The target is a protein annotated as an Aurora kinase from Symbiodiniaceae, the algal family that includes the symbionts of corals, and the sequence used here may be only one domain of it.

Target sequence: MDVGSTTVKEEQFVRLDVEQCYDEFLELIWRQGGSLGVPQILEEGDPRSGRGCARRVGLFIVERVVEAERGQFLEYTIEKPWPTSYNRARVSFQDVEGNTVITWTSNFTPFPCCGWLRFVVSWAFRQLLADLAEAAKEKTEPR

The site lies mainly on strands. One carries K9, E10, E11, Q12 and F13, with R15 in the loop just after it; Q94, D95, V96 and V101 also lie in strands, and R126, A130 and K137 project from helices. The surface is therefore mixed: greasy at F13, V96, V101 and A130, acidic at E10 and E11, basic at K9, R15, R126 and K137. The binder is a nanobody, and both chains are numbered sequentially from their first residue, not by an antibody scheme.

Starting binder sequence: DVQLVESGGGLVQPGGSLRLSCAASESVFNGGLMAWYRQGPGEQRELVAVINGGGVPTYADSVKGRFTISRDNAKNMVYLLMSNLRPEDTAVYYCNRINYEPWGQGTQVTVSS

Co-folded model of the target and the binder:
Amino acid sequence: MDVGSTTVKEEQFVRLDVEQCYDEFLELIWRQGGSLGVPQILEEGDPRSGRGCARRVGLFIVERVVEAERGQFLEYTIEKPWPTSYNRARVSFQDVEGNTVITWTSNFTPFPCCGWLRFVVSWAFRQLLADLAEAAKEKTEPR
Amino acid sequence: DVQLVESGGGLVQPGGSLRLSCAASESVFNGGLMAWYRQGPGEQRELVAVINGGGVPTYADSVKGRFTISRDNAKNMVYLLMSNLRPEDTAVYYCNRINYEPWGQGTQVTVSS
């Protein structure tokens, strides 16, 4: 019985190549927060990959990029406080005929009172990936 | 247990409409990124439309404004409503999860006067 951990996985097709999609994700979604609110960048990290970047979202949550490879993936963790006993998230970029399938996966173990968290995370990923896909349309389909 | 079954194809006149259906097994569907492809005579299979788990669609330029992809997550079904059909839309249409290797048999759409 798997009661201690959960995985949220959301996928999005984006009409940009993997390097363009990565760059747009890093700037629009990671640094600017898309439509969900502007994070505070605490440490900028590597300008091309974002490795080492730390950002604060909302009042308390600090996220840190722990591994990254431009055009392929970005992995981050959430530093306390967060209502889980473990977390790790990965954003991966896979080439599909010159376009990108971006996959955002988060693995975490919510505290028992916080089982609803999987739905909040899923909703947030879906919204942010939709923001990215819309931004891609504006770059390729101006009218 | 069949993983992907496309249906709803047929012969239609130019300007006509068809609605394609795709039944996917839960293991293939699983809230993932679903798509319709087509393959015309002597051509490579091409992506027509994609829909994410939340119902957000993306279309190829050749079909934008004429085709509508939708999904019913409760029934593990994906649909493609094709309107204002043209002879160049003639193809075998396939549904699948993006990057999934096994394919269904597809459904033939023929647009001819």

In the starting design, L33 in CDR1 packs against E11, Q12, F13 and V101, and its backbone hydrogen-bonds to E11. From CDR2, V50 packs on F13, N52 hydrogen-bonds to Q12, T58 touches F13 and R15, and the backbone of Y59 bonds to R15. In CDR3, R97 pairs with E11 but lies near the like-charged K9, while N99 hydrogen-bonds to Q94. Framework residues L47, D61 and K64 add contacts at the edge. Every structure and every binding outcome described here is computed from models; none has been measured.

The mutation V50I alters a CDR2 side chain that packs on the target's F13. Introduced into this binder, V50I is predicted to be a setback for binding. The model finds no reliable placement for I50, so the contacts cannot explain the result; the extra bulk may fit poorly beside F13. The starting design remains the incumbent.

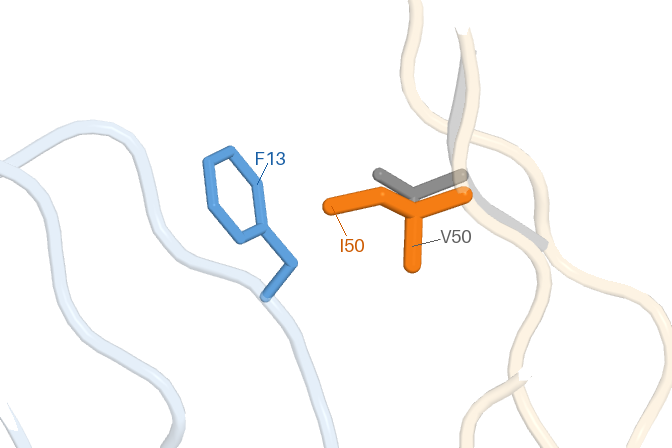
Close-up of V50I beside target residue F13, with the old side chain in gray, the new one in orange and the target in blue. Each close-up shows one of several predicted models, with close polar atoms joined by dashes; a bond that most other predictions lack is treated as absent in the text.

The next candidate pairs L33T with V50I, changing both the CDR1 leucine that covers E11, Q12, F13 and V101 and the CDR2 valine on F13. In this double variant, the bond with the target is predicted to be far weaker than in the incumbent, which stays unchanged. Neither new side chain is placed with confidence. The drop is larger than for V50I alone, which suggests that the smaller, more polar threonine also costs binding.

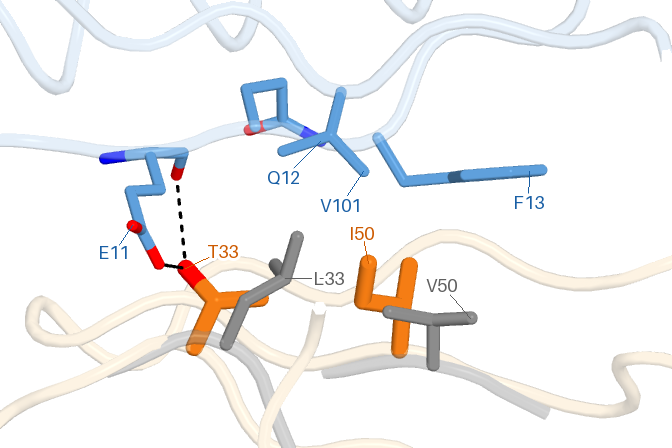
Close-up of L33T and V50I with target residues E11, Q12, F13 and V101.

V50L returns to the valine on F13 and offers leucine instead. The V50L variant's engagement with the target likely fades severely, and the incumbent is retained. L50 has no dependable modelled position either. Like isoleucine, leucine is larger than valine, so limited room near F13 is a plausible cause.

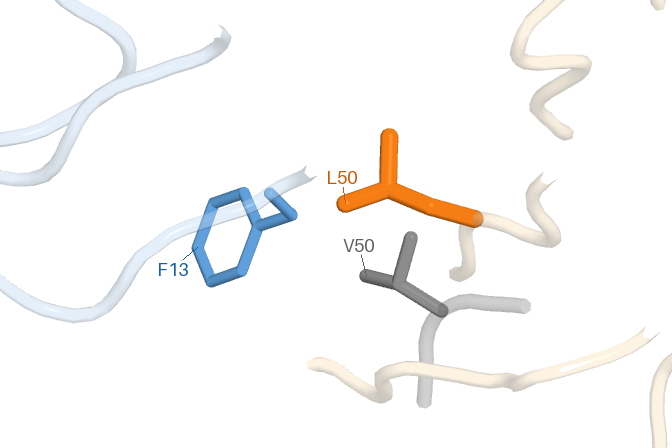
Close-up of V50L with target residue F13.

L33Q replaces the CDR1 leucine on its own, putting a polar amide where a greasy side chain meets E11, Q12, F13 and V101. Relative to the incumbent, L33Q is expected to make the interaction with the target much weaker, and it is not kept. The placement of Q33 is uncertain, but a polar group is probably a poor substitute for leucine against F13 and V101.

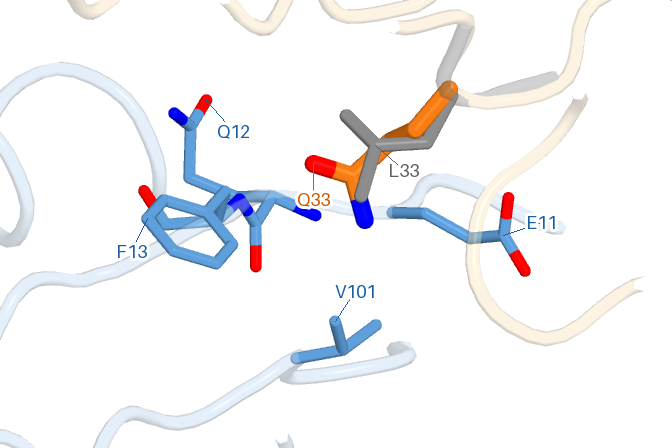
Close-up of L33Q, laid onto the earlier design's pose, with target residues E11, Q12, F13 and V101.

Another candidate combines L33N with T58L. The first again removes the CDR1 leucine; the second changes a CDR2 threonine that touches F13 and R15. The binder carrying both is predicted to underperform the incumbent by a wide margin, and neither mutation is carried forward. Neither residue settles into a trustworthy pose, and their effects cannot be separated, though losing the greasy side chain at 33 probably contributes.

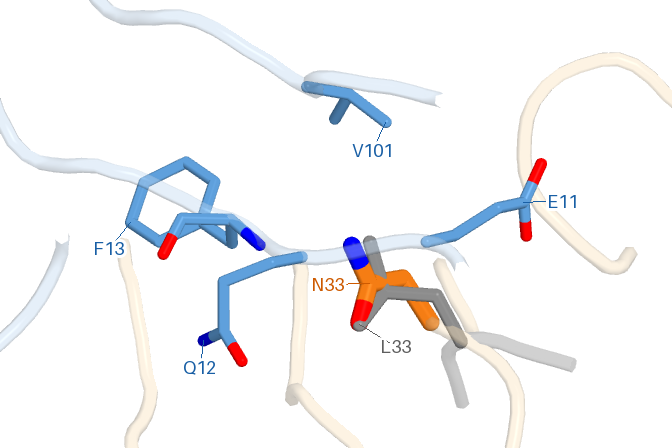
Close-up of L33N with target residues E11, Q12, F13 and V101.

N52S shortens a CDR2 side chain that hydrogen-bonds to the target's Q12. The mutation is worth a look, because it is predicted to improve binding to the target, and it becomes the incumbent. S52 makes only slight contact with E11 and Q12, while V56, also in CDR2, now packs on Q12. The gain comes despite a lost hydrogen bond; perhaps the smaller residue lets its neighbor sit closer.

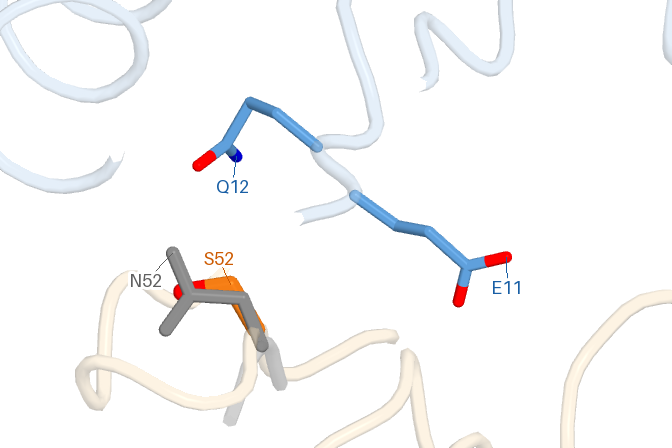
Close-up of N52S with target residues E11 and Q12.

S52F tests the same position in the new incumbent, replacing the small serine that grazes E11 and Q12 with a large aromatic ring. Introduced into this binder, S52F is predicted to be a severe setback for binding, so serine stays. The model gives F52 no clear position; a ring this large may simply be too bulky here.

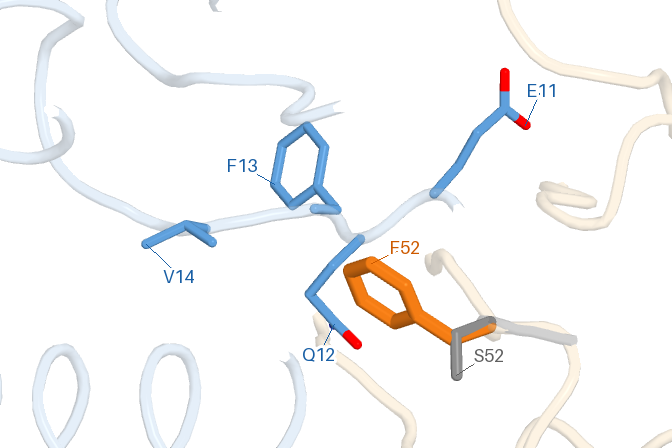
Close-up of S52F, laid onto the earlier design's pose, with target residues E11, Q12, F13 and V14.

L33R and R97S come together. L33 still covers E11, Q12, F13 and V101, while R97 in CDR3 sits near K9, a charge of the same sign. In the double variant, the bond with the target is predicted to be far weaker than in the incumbent, which is kept. Neither replacement is confidently placed. Relieving the repulsion near K9 does not rescue the pair, and a charged side chain at 33 is probably ill suited to the greasy patch.

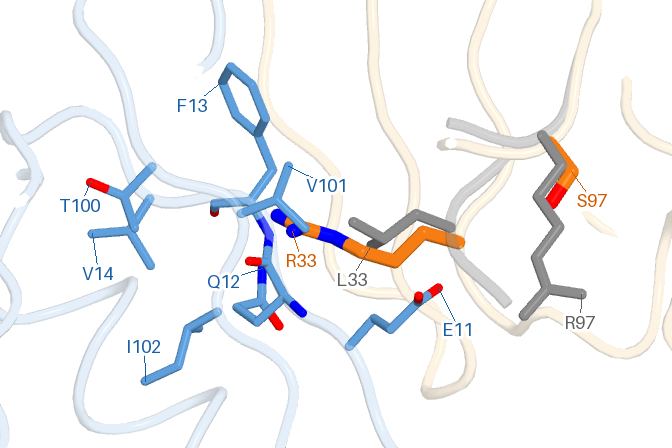
Close-up of L33R and R97S, laid onto the earlier design's pose, with target residues E11, Q12, F13, V14, T100, V101 and I102.

G53W puts a large aromatic side chain on a CDR2 glycine that lies at the margin, lightly touching R126. The G53W variant's engagement with the target likely remains steady, and the incumbent is unchanged. W53 still only grazes R126, while the L33 backbone bond to E11 and V56's contact with A130 disappear from the model. The contacts do not explain why these losses carry no predicted cost.

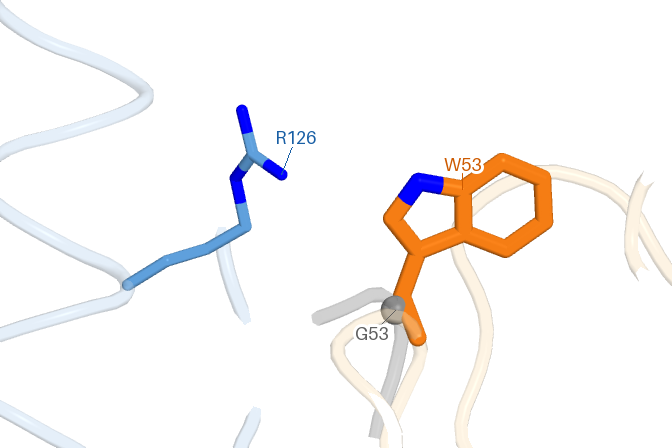
Close-up of G53W with target residue R126.

N99S trims the CDR3 asparagine that hydrogen-bonds to Q94. Relative to the incumbent, N99S is predicted to make the interaction with the target neither stronger nor weaker, so N99 remains. S99 keeps only light contact with Q94 and V96. The hydrogen bond therefore appears to add little by itself.

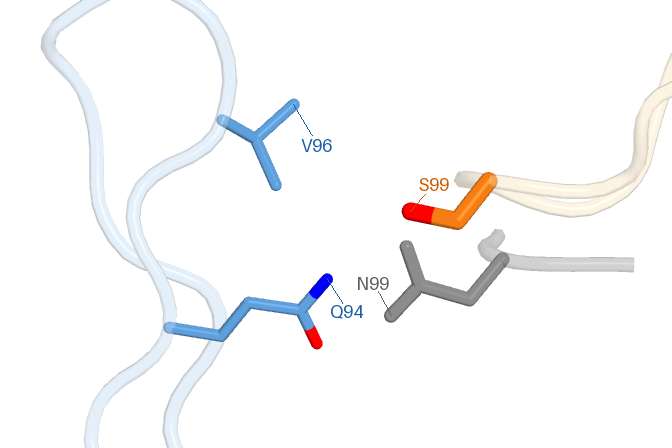
Close-up of N99S with target residues Q94 and V96.

T58A and R97S are combined next, stripping the polar group from the threonine on F13 and R15 and the charge from the arginine near K9. The binder carrying both is predicted to underperform the incumbent and is set aside. A58 still reaches F13 but not R15, and S97 has no lasting contact. I98 gains V101, yet L33 loses it and V56 loses A130. Reduced contact may explain the decline, but the two mutations cannot be told apart.

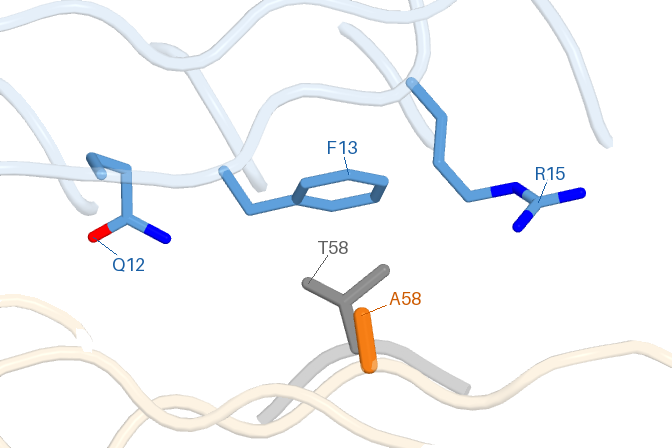
Close-up of T58A with target residues Q12, F13 and R15.

G32L and N99G change two loops at once: a CDR1 glycine that brushes E11 and the CDR3 asparagine bonded to Q94. The pair is worth a look, because it is predicted not to move binding to the target, and the incumbent stands. L32 packs on E11 and I98 picks up V101, while G99 loses its hold on the target. Gains and losses may offset each other.

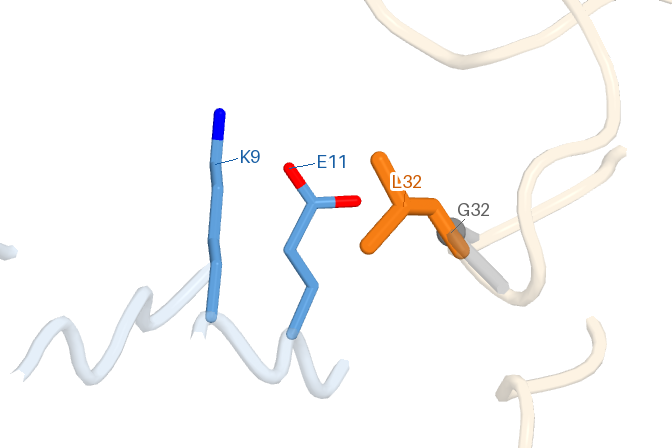
Close-up of G32L with target residues K9 and E11.

V56A and T58E both fall in CDR2, where V56 packs on Q12 and A130 and T58 touches F13 and R15. Introduced together, they are predicted to be a setback for binding, and neither is kept. E58 keeps its contacts and adds a salt bridge with K137, and the backbone of L47 bonds to E97, but A56 loses its steady contact. The missing greasy contact may outweigh the new charge pair, although the two effects remain entangled.

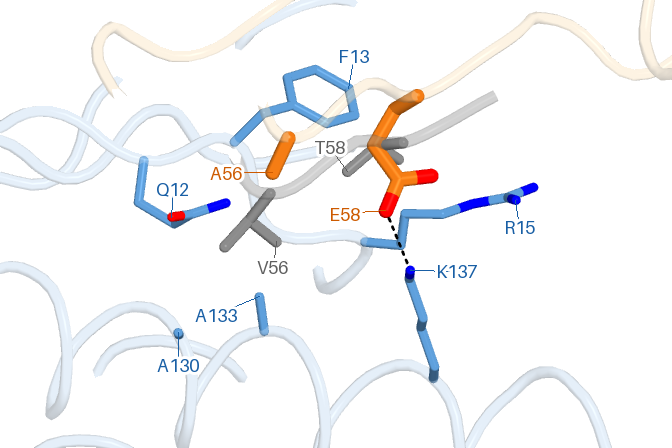
Close-up of T58E and V56A with target residues Q12, F13, R15, A130, A133 and K137.

G53Q places a long polar side chain on the CDR2 glycine near R126. In the G53Q variant, the bond with the target is predicted to be as strong as in the incumbent, which remains in place. Q53 touches E10 and R126 only lightly, consistent with a marginal position that has little influence.

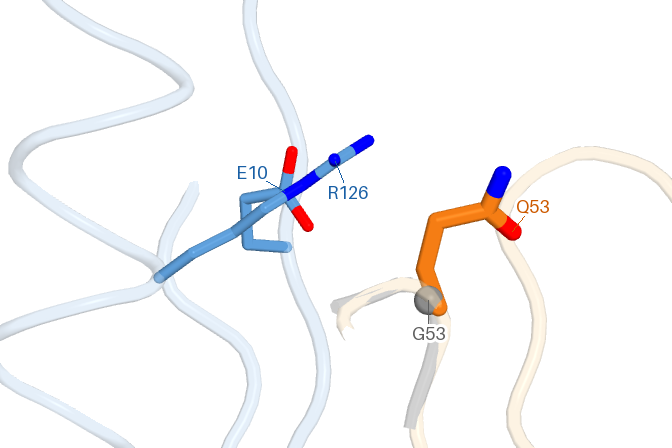
Close-up of G53Q with target residues E10 and R126.

L33V and V56I make two conservative swaps, one in the leucine on E11, Q12, F13 and V101, the other in the valine on Q12 and A130. The double variant's engagement with the target likely fades sharply, and both changes are dropped. V33 keeps the backbone bond to E11 but no longer packs on F13 or V101; I56 keeps only A130. I98 gains V96 and V101 without compensating. Valine may be too short to fill leucine's place, though V56I could share the blame.

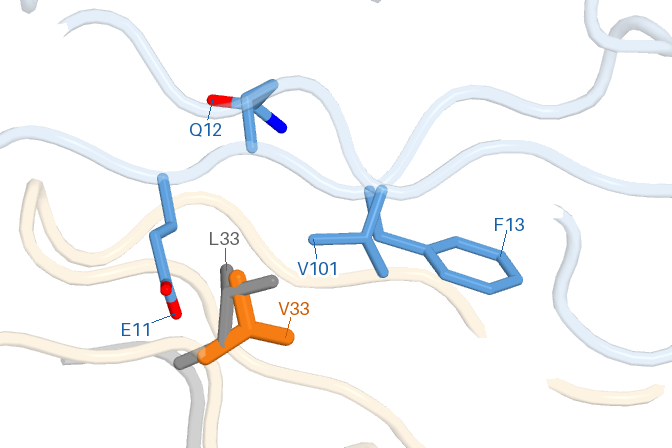
Close-up of L33V with target residues E11, Q12, F13 and V101.

G32T and N99E again join CDR1 to CDR3, altering the glycine that brushes E11 and the asparagine bonded to Q94. Relative to the incumbent, the pair is predicted to make the interaction with the target stronger, and both mutations are carried forward. T32 still only brushes E11, while E99 keeps the hydrogen bond to Q94 and also packs on V96. G31 forms a backbone-to-backbone bond with E11, and I98 reaches V96. This broader contact may account for the gain, but credit cannot be divided between the two.

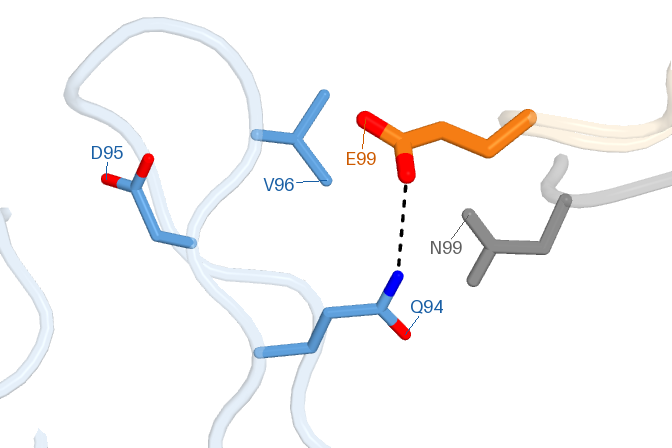
Close-up of N99E with target residues Q94, D95 and V96.

T58D gives the CDR2 residue on F13 and R15 a negative charge. The binder carrying it is predicted to outperform the incumbent, and D58 is retained. It keeps both contacts and forms a salt bridge with R15, while framework D61 loses its own. I98 also packs on V101, although R97 again lies close to K9. An acid beside a basic residue is the likely source of the benefit.

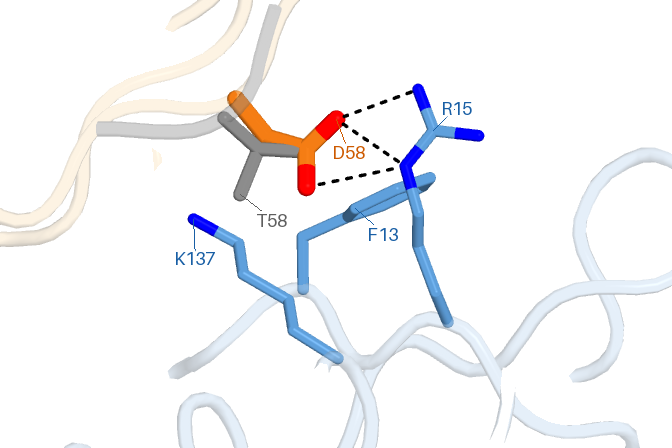
Close-up of T58D with target residues F13, R15 and K137.

S52T makes a small change to the CDR2 serine that lightly meets E11 and Q12. It is worth a look, because it is predicted to impair binding to the target badly, and S52 stays. T52 packs on Q12, but L33 loses V101 and V56 loses Q12. Size alone cannot be the reason, since the larger asparagine is tolerated better; the lost neighboring contacts may matter more.

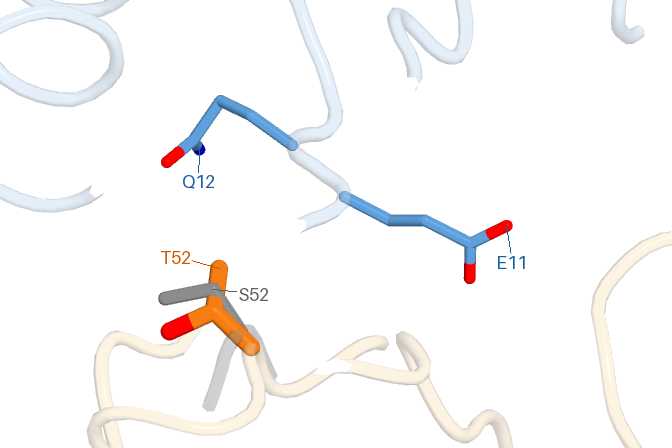
Close-up of S52T with target residues E11 and Q12.

The overall best is thus the T58D candidate, which carries G32T, N52S, T58D and N99E and is predicted to bind far better than the starting design.

Final binder sequence: DVQLVESGGGLVQPGGSLRLSCAASESVFNGTLMAWYRQGPGEQRELVAVISGGGVPDYADSVKGRFTISRDNAKNMVYLLMSNLRPEDTAVYYCNRIEYEPWGQGTQVTVSS

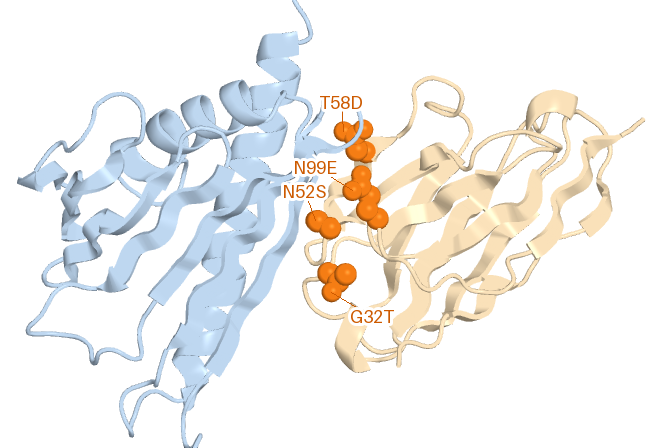
The whole final complex, with the target in pale blue, the binder in pale orange and the side chains that differ from the start as orange spheres.

Taken together, the predictions favor a greasy core flanked by well-placed charge. Position 33 wants leucine, over F13 and V101: every replacement tried there accompanies a large predicted loss, though only glutamine was tested alone. Position 50 favors valine against F13, and the larger isoleucine and leucine are best avoided. Position 52 favors serine over asparagine, threonine or phenylalanine, even though its own contact is slight. V56 is worth keeping for its contacts with Q12 and A130, but its replacements were tested only alongside other changes.

At position 58, aspartate suits the basic R15; glutamate fared worse only in company with V56A, so acids in general are not settled. At 99, glutamate is favored in combination with T32, whereas losing the bond to Q94 need not be costly. R97 can pair with E11 but lies near K9, and its removal was never tested alone. Position 53 tolerates change without evident benefit. For this target, the predictions favor protecting the packing around F13 and V101 first, then adding acidity beside R15, and avoiding polar or charged replacements at the greasy center.